# A helical minibinder against eIF3 subunit K

The binder covers a mostly helical surface near the N-terminus of eukaryotic translation initiation factor 3 subunit K, where aromatic and aliphatic side chains lie among charged ones. The binder has 87 residues and faces this surface with its first and third helices.

Target sequence: MRANVGKLLKGIDRYNPENLTTLEHYVEIQAKENAYDLEANLAVLKLYQFNPACFQTTVTAQILLKALTNLPHTDFTLCKCMIDQARQEEEPICQILYLGELLETCHFQAFWQALDKNMDLLDGITGFEDSVRKFICHVVGITYQHIDHWLLAKMMGDLSDNQLKTWMSKYGWTETEPGTIFICNQEESVKPKNIVEKIDFDSESLPAPAVFPDILLEYPV

Starting binder: GLSPAEQSRLTFRMAKANLEGYEEQGISDEEALAIAQEGLAKAQAAAAAGGESTMSIMIIRMYLIMIDYLQMNIAERRNADDDDDSN

Predicted complex (target, then binder):
Amino acid sequence: MRANVGKLLKGIDRYNPENLTTLEHYVEIQAKENAYDLEANLAVLKLYQFNPACFQTTVTAQILLKALTNLPHTDFTLCKCMIDQARQEEEPICQILYLGELLETCHFQAFWQALDKNMDLLDGITGFEDSVRKFICHVVGITYQHIDHWLLAKMMGDLSDNQLKTWMSKYGWTETEPGTIFICNQEESVKPKNIVEKIDFDSESLPAPAVFPDILLEYPV
Amino acid sequence: GLSPAEQSRLTFRMAKANLEGYEEQGISDEEALAIAQEGLAKAQAAAAAGGESTMSIMIIRMYLIMIDYLQMNIAERRNADDDDDSN
Repeated sequence: MRANVGKLLKGIDRYNPENLTTLEHYVEIQAKENAYDLEANLAVLKLYQFNPACFQTTVTAQILLKALTNLPHTDFTLCKCMIDQARQEEEPICQILYLGELLETCHFQAFWQALDKNMDLLDGITGFEDSVRKFICHVVGITYQHIDHWLLAKMMGDLSDNQLKTWMSKYGWTETEPGTIFICNQEESVKPKNIVEKIDFDSESLPAPAVFPDILLEYPV
Repeated sequence: GLSPAEQSRLTFRMAKANLEGYEEQGISDEEALAIAQEGLAKAQAAAAAGGESTMSIMIIRMYLIMIDYLQMNIAERRNADDDDDSN
């Protein structure tokens, strides 16, 4: 499946609506197998833009949820911008957009509350909650030196003490005093700079414009 | 008239035929992009003046497909040039 889709996406055939069924099935496979292919998912959304009658709410919901599993990257915003505004107001898309806004603004407790009311959205989406927890750990790791144990548990979706300790060990976080977790010393990072620079060179004259195919000239619709 | 599925297939075939025509004429992707962008502007102006029809919608979508494809090709070529320069 991945190799066939990869070949399809390299040419004009990514715009062929006859391939939409294959690409939509690939979205479902990604969700079930906890895989992620943004290029393929964007191709589906582009096809819906060019062929609005083919729009599938269920597939679009899957694409949006998978994009949220890749935070802090901007994939979710890219996908949202490709969805027609009227469609964004429909359920379940509007609910997923609300969840995404809560995550992007770091309102994690509100996120878990909203998700709990809408657990049906995750049908067929493997590993979503843990992907969100990885994002939360990323945010905590860049924000805090120390955090209250109960606050971290709340941000992570009301984890038990044992569950929280498992996540802490993954990131090397330690409880230095009862109820206080040491995250890291925030100061010593020296960031390398990008040093690659490119020079563009223009080309020259333009030929005459192309014309429409003959079928357009003969068919009054 | 045409069903939505027939409209979609025809719109794609029109985009493909025009892009193949540009390639046969030796028109670069950058030149083809400029032509398609002008075509889109004219099609949108005609639809605004005369009202939307099935044909006007299909022509606009044809140009949007062509533009998106040409922009993708130009971006991929520039990325390939960057990779070659860095290594």

All structures and binding outcomes here come from computation, and none has been measured. Swaps always refer to the binder, and each mutant is built on, and compared with, the best design so far.

## The surface around target Tyr15 and Phe50

We begin with F12L+R61W+D68Q. Binder Phe12 rests on target Ile12, Tyr15, Asn16 and Pro17, and Arg61 on target Pro52. Asp68 hydrogen-bonds to target Tyr15 and forms a salt bridge with target Lys46. The mutant is predicted to bind far more weakly, with no reliable placement on the target. Losing both a ring and a charge pair may explain this.

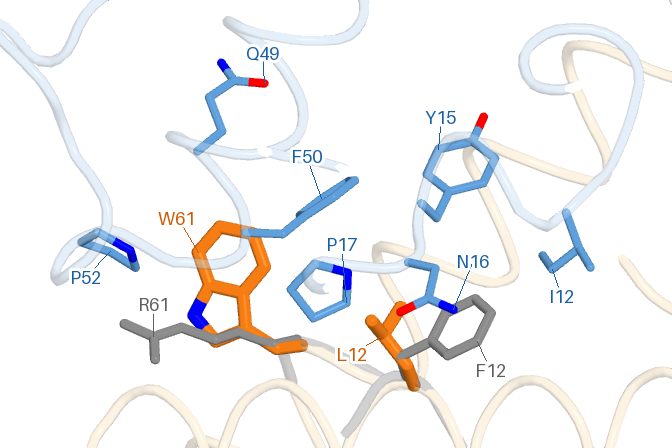
F12L and R61W, overlaid on the earlier pose near target Tyr15, Pro17 and Pro52, with old side chains gray, new ones orange and target residues blue. These views use one predicted model apiece and draw its polar contacts as dashes; the text follows the consensus of the predictions, so the two can differ.

S8Y+F12Y+D68F changes two of the same positions plus Ser8, which touches target Pro17 and hydrogen-bonds to target Asn51. This is expected to hurt badly, and no clear pose emerges. Tyrosine may crowd serine's site, and phenylalanine cannot replace aspartate's polar bonds.

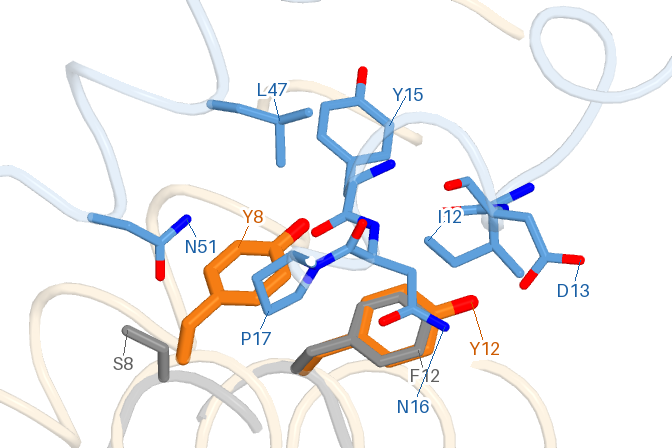
F12Y and S8Y, overlaid on the earlier pose near target Tyr15, Pro17 and Asn51.

In L19E+L64F+I65E, binder Leu19 grazes target Ile12, Leu64 meets target Phe50, and Ile65 lies against target Tyr15 and Phe50. Predicted binding falls sharply, leaving the placement uncertain. Pressing glutamate's charge against two aromatic rings is one likely cost.

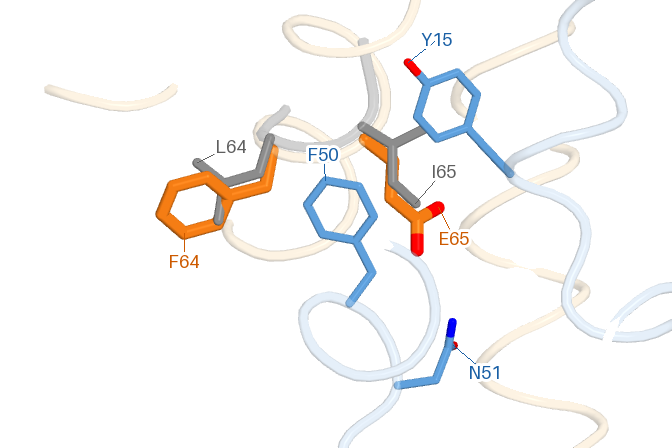
I65E and L64F, overlaid on the earlier pose beside target Tyr15 and Phe50.

E31Q+M62V+I65M revisits Ile65 and alters two residues away from the interface. The mutant is predicted to bind more weakly. Met65 reaches both target rings in a shifted pose, so the contacts offer little explanation. Flexible methionine may fit less snugly than branched isoleucine.

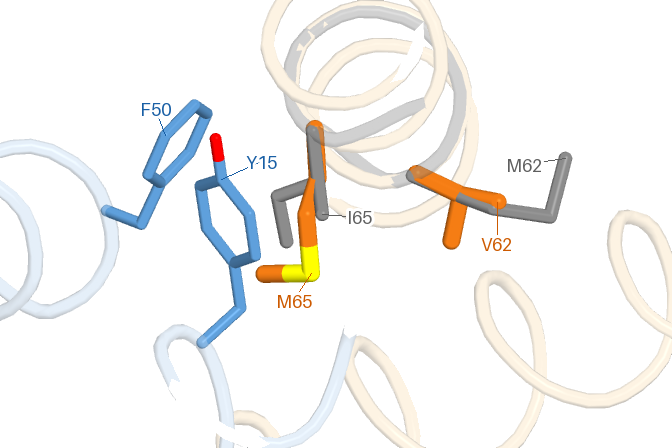
I65M and M62V near target Tyr15 and Phe50, with the old binder overlaid on the new pose.

## Target Arg14 and the binder's periphery

Of the residues in T54V+Y63N+M72E, only Met72 touches the target, at Arg14. Predicted binding stays about level. The binder moves, and Glu72 forms salt bridges with target Arg14 and Lys46. Exposed charge pairs may barely repay the water they displace.

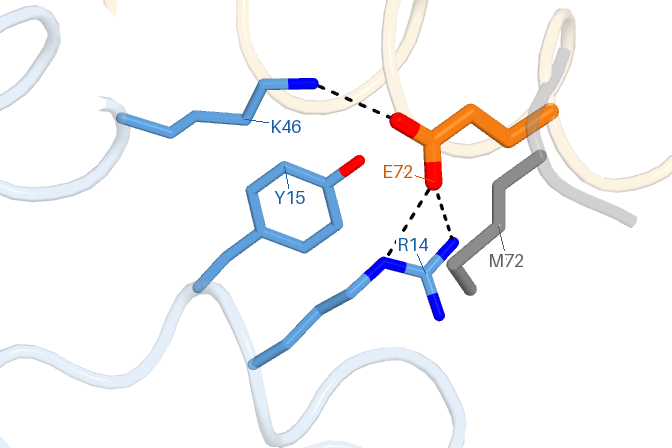
M72E beside target Arg14, Tyr15 and Lys46.

Y22H+S53R+D82Y replaces three residues with no lasting hold on the target. It is expected to make little difference. The pose changes, but the new side chains also stay unengaged, which fits the outcome.

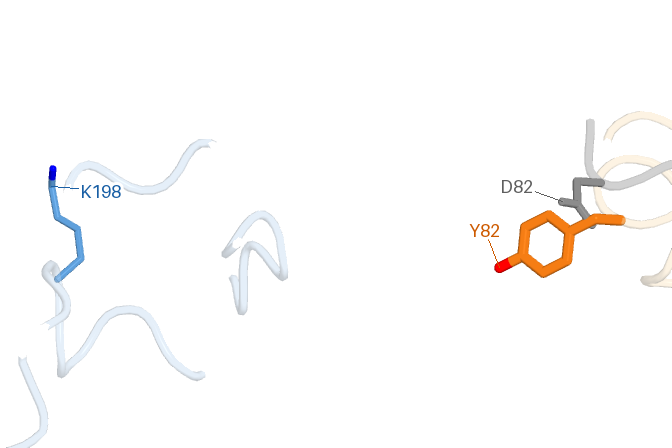
D82Y, shown with target Lys198.

## The patch at target Ile12 and Tyr15

F12L+L19F+D68Q alters both Phe12 and Leu19 beside target Ile12, along with the Asp68 link to target Tyr15 and Lys46. A large loss of binding is predicted, without a dependable pose. The first mutant shares F12L and D68Q, casting suspicion on that pair without separating them.

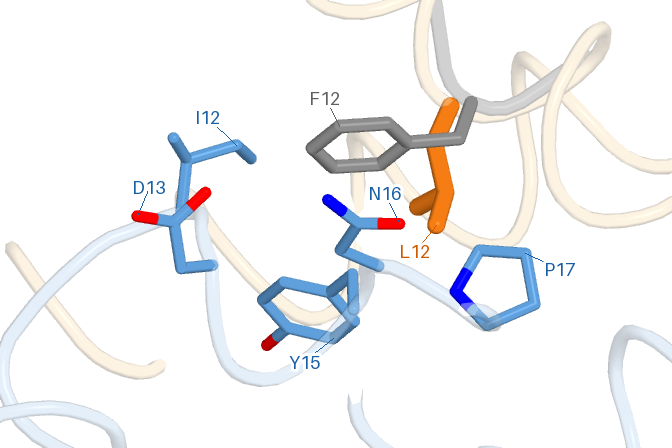
F12L, overlaid on the earlier pose near target Ile12, Tyr15 and Pro17.

Next is T54S+I65F+Y69F. Thr54 is off the interface, while Ile65 meets target Tyr15 and Phe50. Binder Tyr69 covers target Gly11, Ile12 and Tyr15, with a backbone hydrogen bond to the last. These swaps are expected to hurt greatly, and the binder finds no convincing position. A rigid ring may be too bulky at 65.

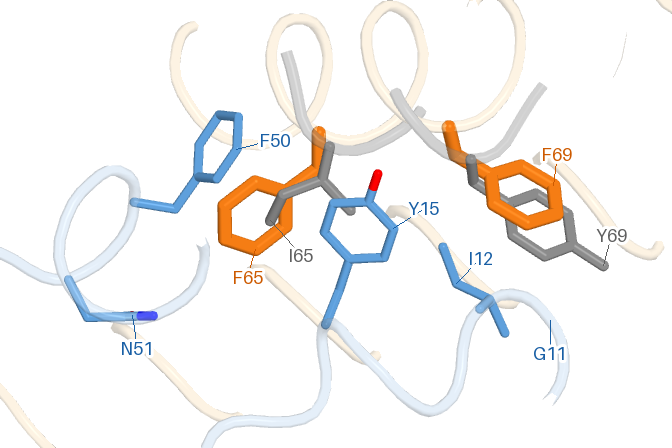
Y69F and I65F near target Gly11, Ile12, Tyr15 and Phe50.

L2F+F12L+Y69H changes a free loop residue and both binder rings that flank target Ile12. Much weaker binding is predicted, again with no trustworthy pose. Smaller leucine and more polar histidine probably cover this patch poorly.

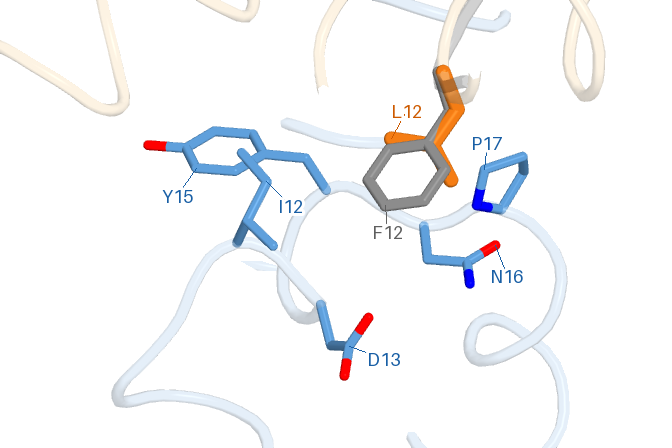
F12L, overlaid on the earlier pose beside target Ile12, Asn16 and Pro17.

## From target Phe50 across to Gly11

In Q44R+L64G+A75R, only Leu64 has a target partner, Phe50. The mutant is predicted to bind more tightly and becomes the best design so far. Gly64 hardly reaches Phe50, neither arginine engages the target, and binder Pro4 now meets target Ala53. Removing leucine may let the binder settle differently, but no swap can be credited alone.

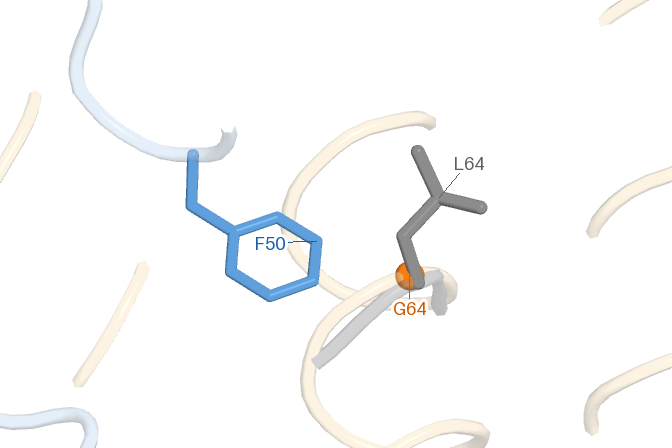
L64G beside target Phe50.

L19V+E38A+Y69F trims Leu19 at the edge of target Ile12, replaces noncontacting Glu38, and removes the hydroxyl from Tyr69 over target Gly11, Ile12 and Tyr15. Essentially no change is predicted, so the swaps are left behind. In an adjusted pose, Val19 contacts target Ile12, and binder Phe12 and Lys16 reach target Asp13. Phe69 keeps all of tyrosine's contacts, including the backbone hydrogen bond. The hydroxyl thus seems dispensable, pointing to I65F as the likelier problem in T54S+I65F+Y69F.

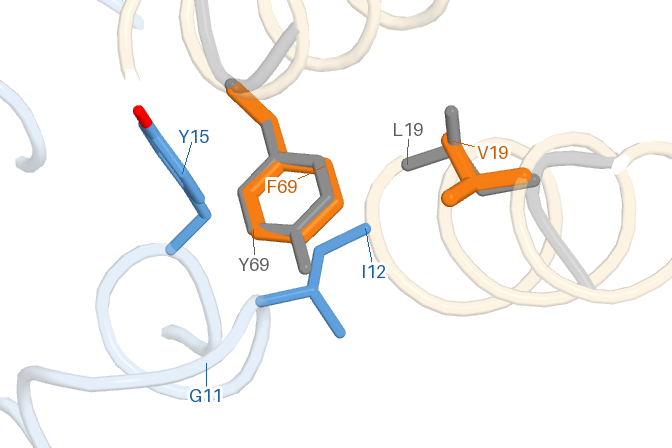
Y69F and L19V near target Gly11, Ile12 and Tyr15, with the old binder overlaid on the new pose.

I35R+E38A+Y69F repeats two of those swaps and adds one at Ile35, which lies off the interface. The combination is expected to help, and all three are carried forward. Phe69 again preserves its contacts, while a shift costs the Pro4 contact with target Ala53 and Ser8's packing against target Asn51. Arg35 finds no target partner, so the contacts do not explain the gain.

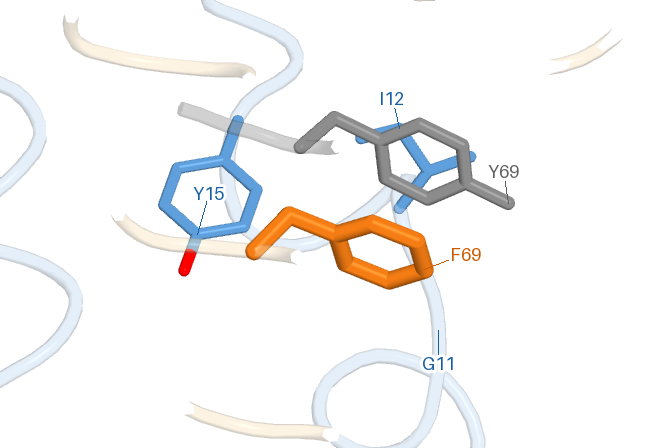
Y69F against target Gly11, Ile12 and Tyr15.

K16N+Q37F+R61W replaces Lys16 on target Ile12, Arg61 on target Pro52, and noncontacting Gln37. The mutant is predicted to bind much more weakly. As the binder moves, Trp61 touches target Phe50 and Pro52, and binder Arg9 gains a salt bridge with target Glu18, but Asn16 only brushes Ile12. Losing lysine's long hydrocarbon stem, or accommodating tryptophan, may outweigh the added contacts.

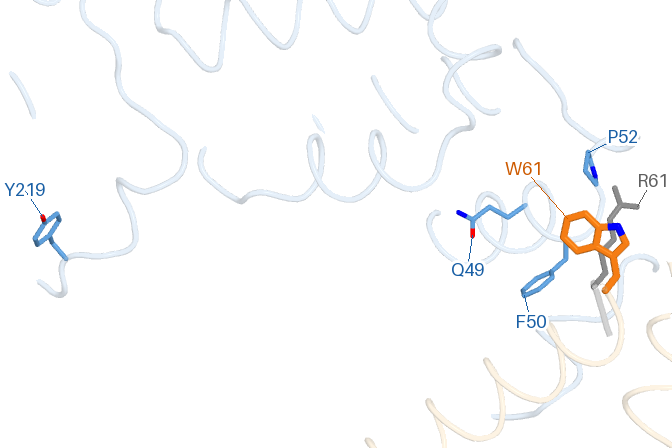
R61W near target Gln49, Phe50 and Pro52.

## The edge at target Lys10, Gly11 and Glu39

In K42R+G64Q+E76R, Lys42 is off the interface, Gly64 skims target Phe50, and Glu76 sits near the like charge of target Glu39. Predicted binding is about the same, and the best design so far stands. In a shifted pose, Gln64 contacts Phe50. Arg76 forms a salt bridge with Glu39, lies along target Lys10, and hydrogen-bonds to the backbone of target Leu9 and Lys10. Repulsion from nearby target Arg14, or the other swaps, may offset these additions.

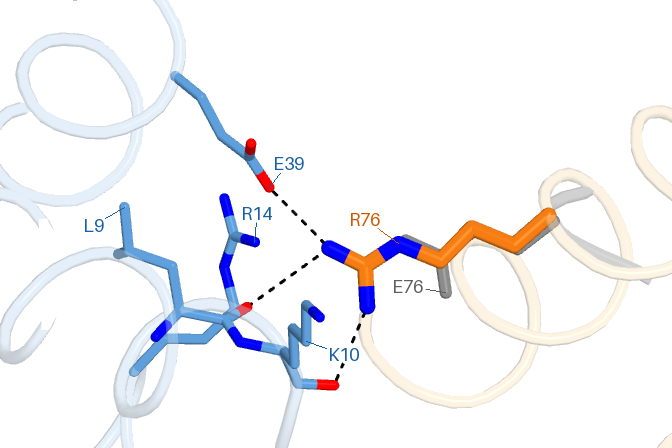
E76R among target Leu9, Lys10, Arg14 and Glu39.

G21R+M72L+E76R pairs the same Glu76 swap with changes to noncontacting Gly21 and to Met72, beside target Arg14. This mutant is predicted to bind more tightly, and its swaps are kept. The pose adjusts, Leu72 maintains the Arg14 contact, and Arg76 makes the same bonds as in the previous mutant. Turning repulsion into attraction plausibly contributes, but the differing outcomes suggest that the accompanying swaps matter too.

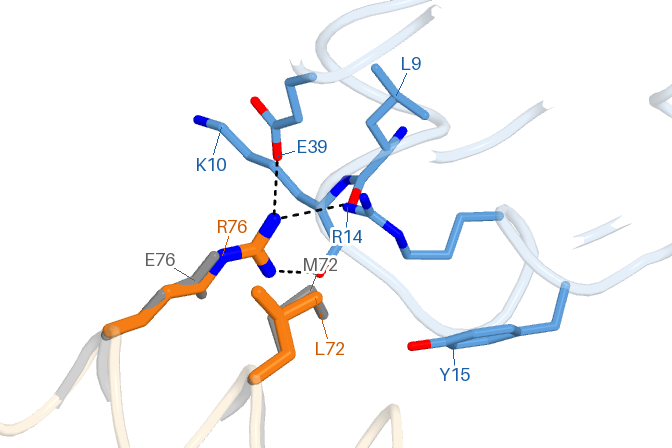
E76R and M72L near target Leu9, Lys10, Arg14 and Glu39.

R9H+I67D+F69V alters Arg9 on target Glu18, noncontacting Ile67, and Phe69 over target Gly11, Ile12 and Tyr15. It is expected to hurt severely. His9 touches target Pro17 and Glu18, but Val69 loses Gly11 and the backbone hydrogen bond, and binder Leu19 leaves target Ile12. Valine is probably too short to replace the ring, and Asp67 might also destabilize the third helix.

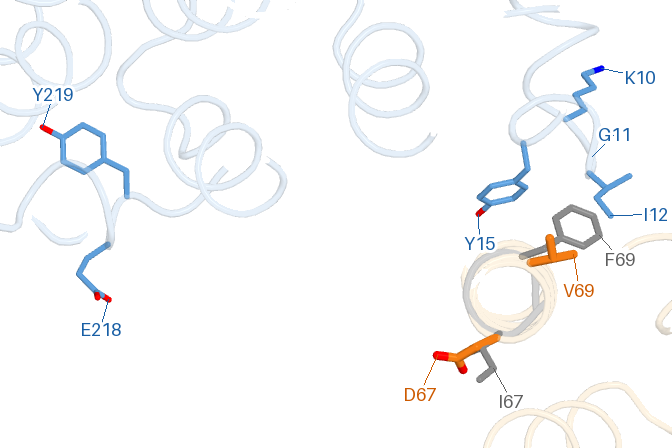
F69V and I67D near target Gly11, Ile12 and Tyr15.

## What this surface asks of a binder

The best design overall combines Q44R+L64G+A75R, I35R+E38A+Y69F and G21R+M72L+E76R. It is predicted to bind far more tightly than the starting binder, with a confidently modelled interface.

Final binder: GLSPAEQSRLTFRMAKANLERYEEQGISDEEALARAQAGLAKARAAAAAGGESTMSIMIIRMYGIMIDFLQLNIRRRRNADDDDDSN

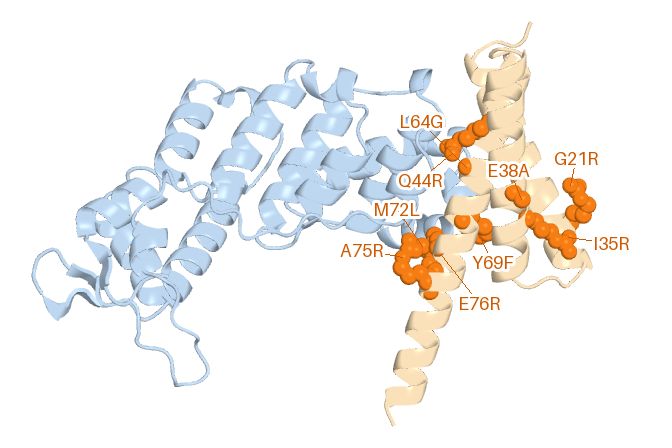
The final complex, with the target pale blue, the binder pale orange and side chains that differ from the start as orange spheres.

The predictions favor a hydrophobic center around target Ile12, Tyr15 and Phe50. The binder supplies phenylalanine at 12, phenylalanine or tyrosine at 69, and isoleucine at 65, supported by Lys16 and Leu19. Position 64 can be as small as glycine.

Around that center, the favored design has matching polar partners: binder Ser8 for target Asn51, Arg13 for target Glu18, Asp68 for target Tyr15 and Lys46, and Arg76 for target Glu39 and the nearby backbone. Binder Arg9, Arg61 and Leu72 rest against target Glu18, Pro52 and Arg14, respectively.

The predictions argue against shrinking the rings at 12 or 69, putting charge or bulk at 65, removing the carboxylate at 68, or placing tryptophan at 61. Each warning rests on combined swaps, so individual blame remains an inference. Extra contacts alone do not guarantee tighter predicted binding.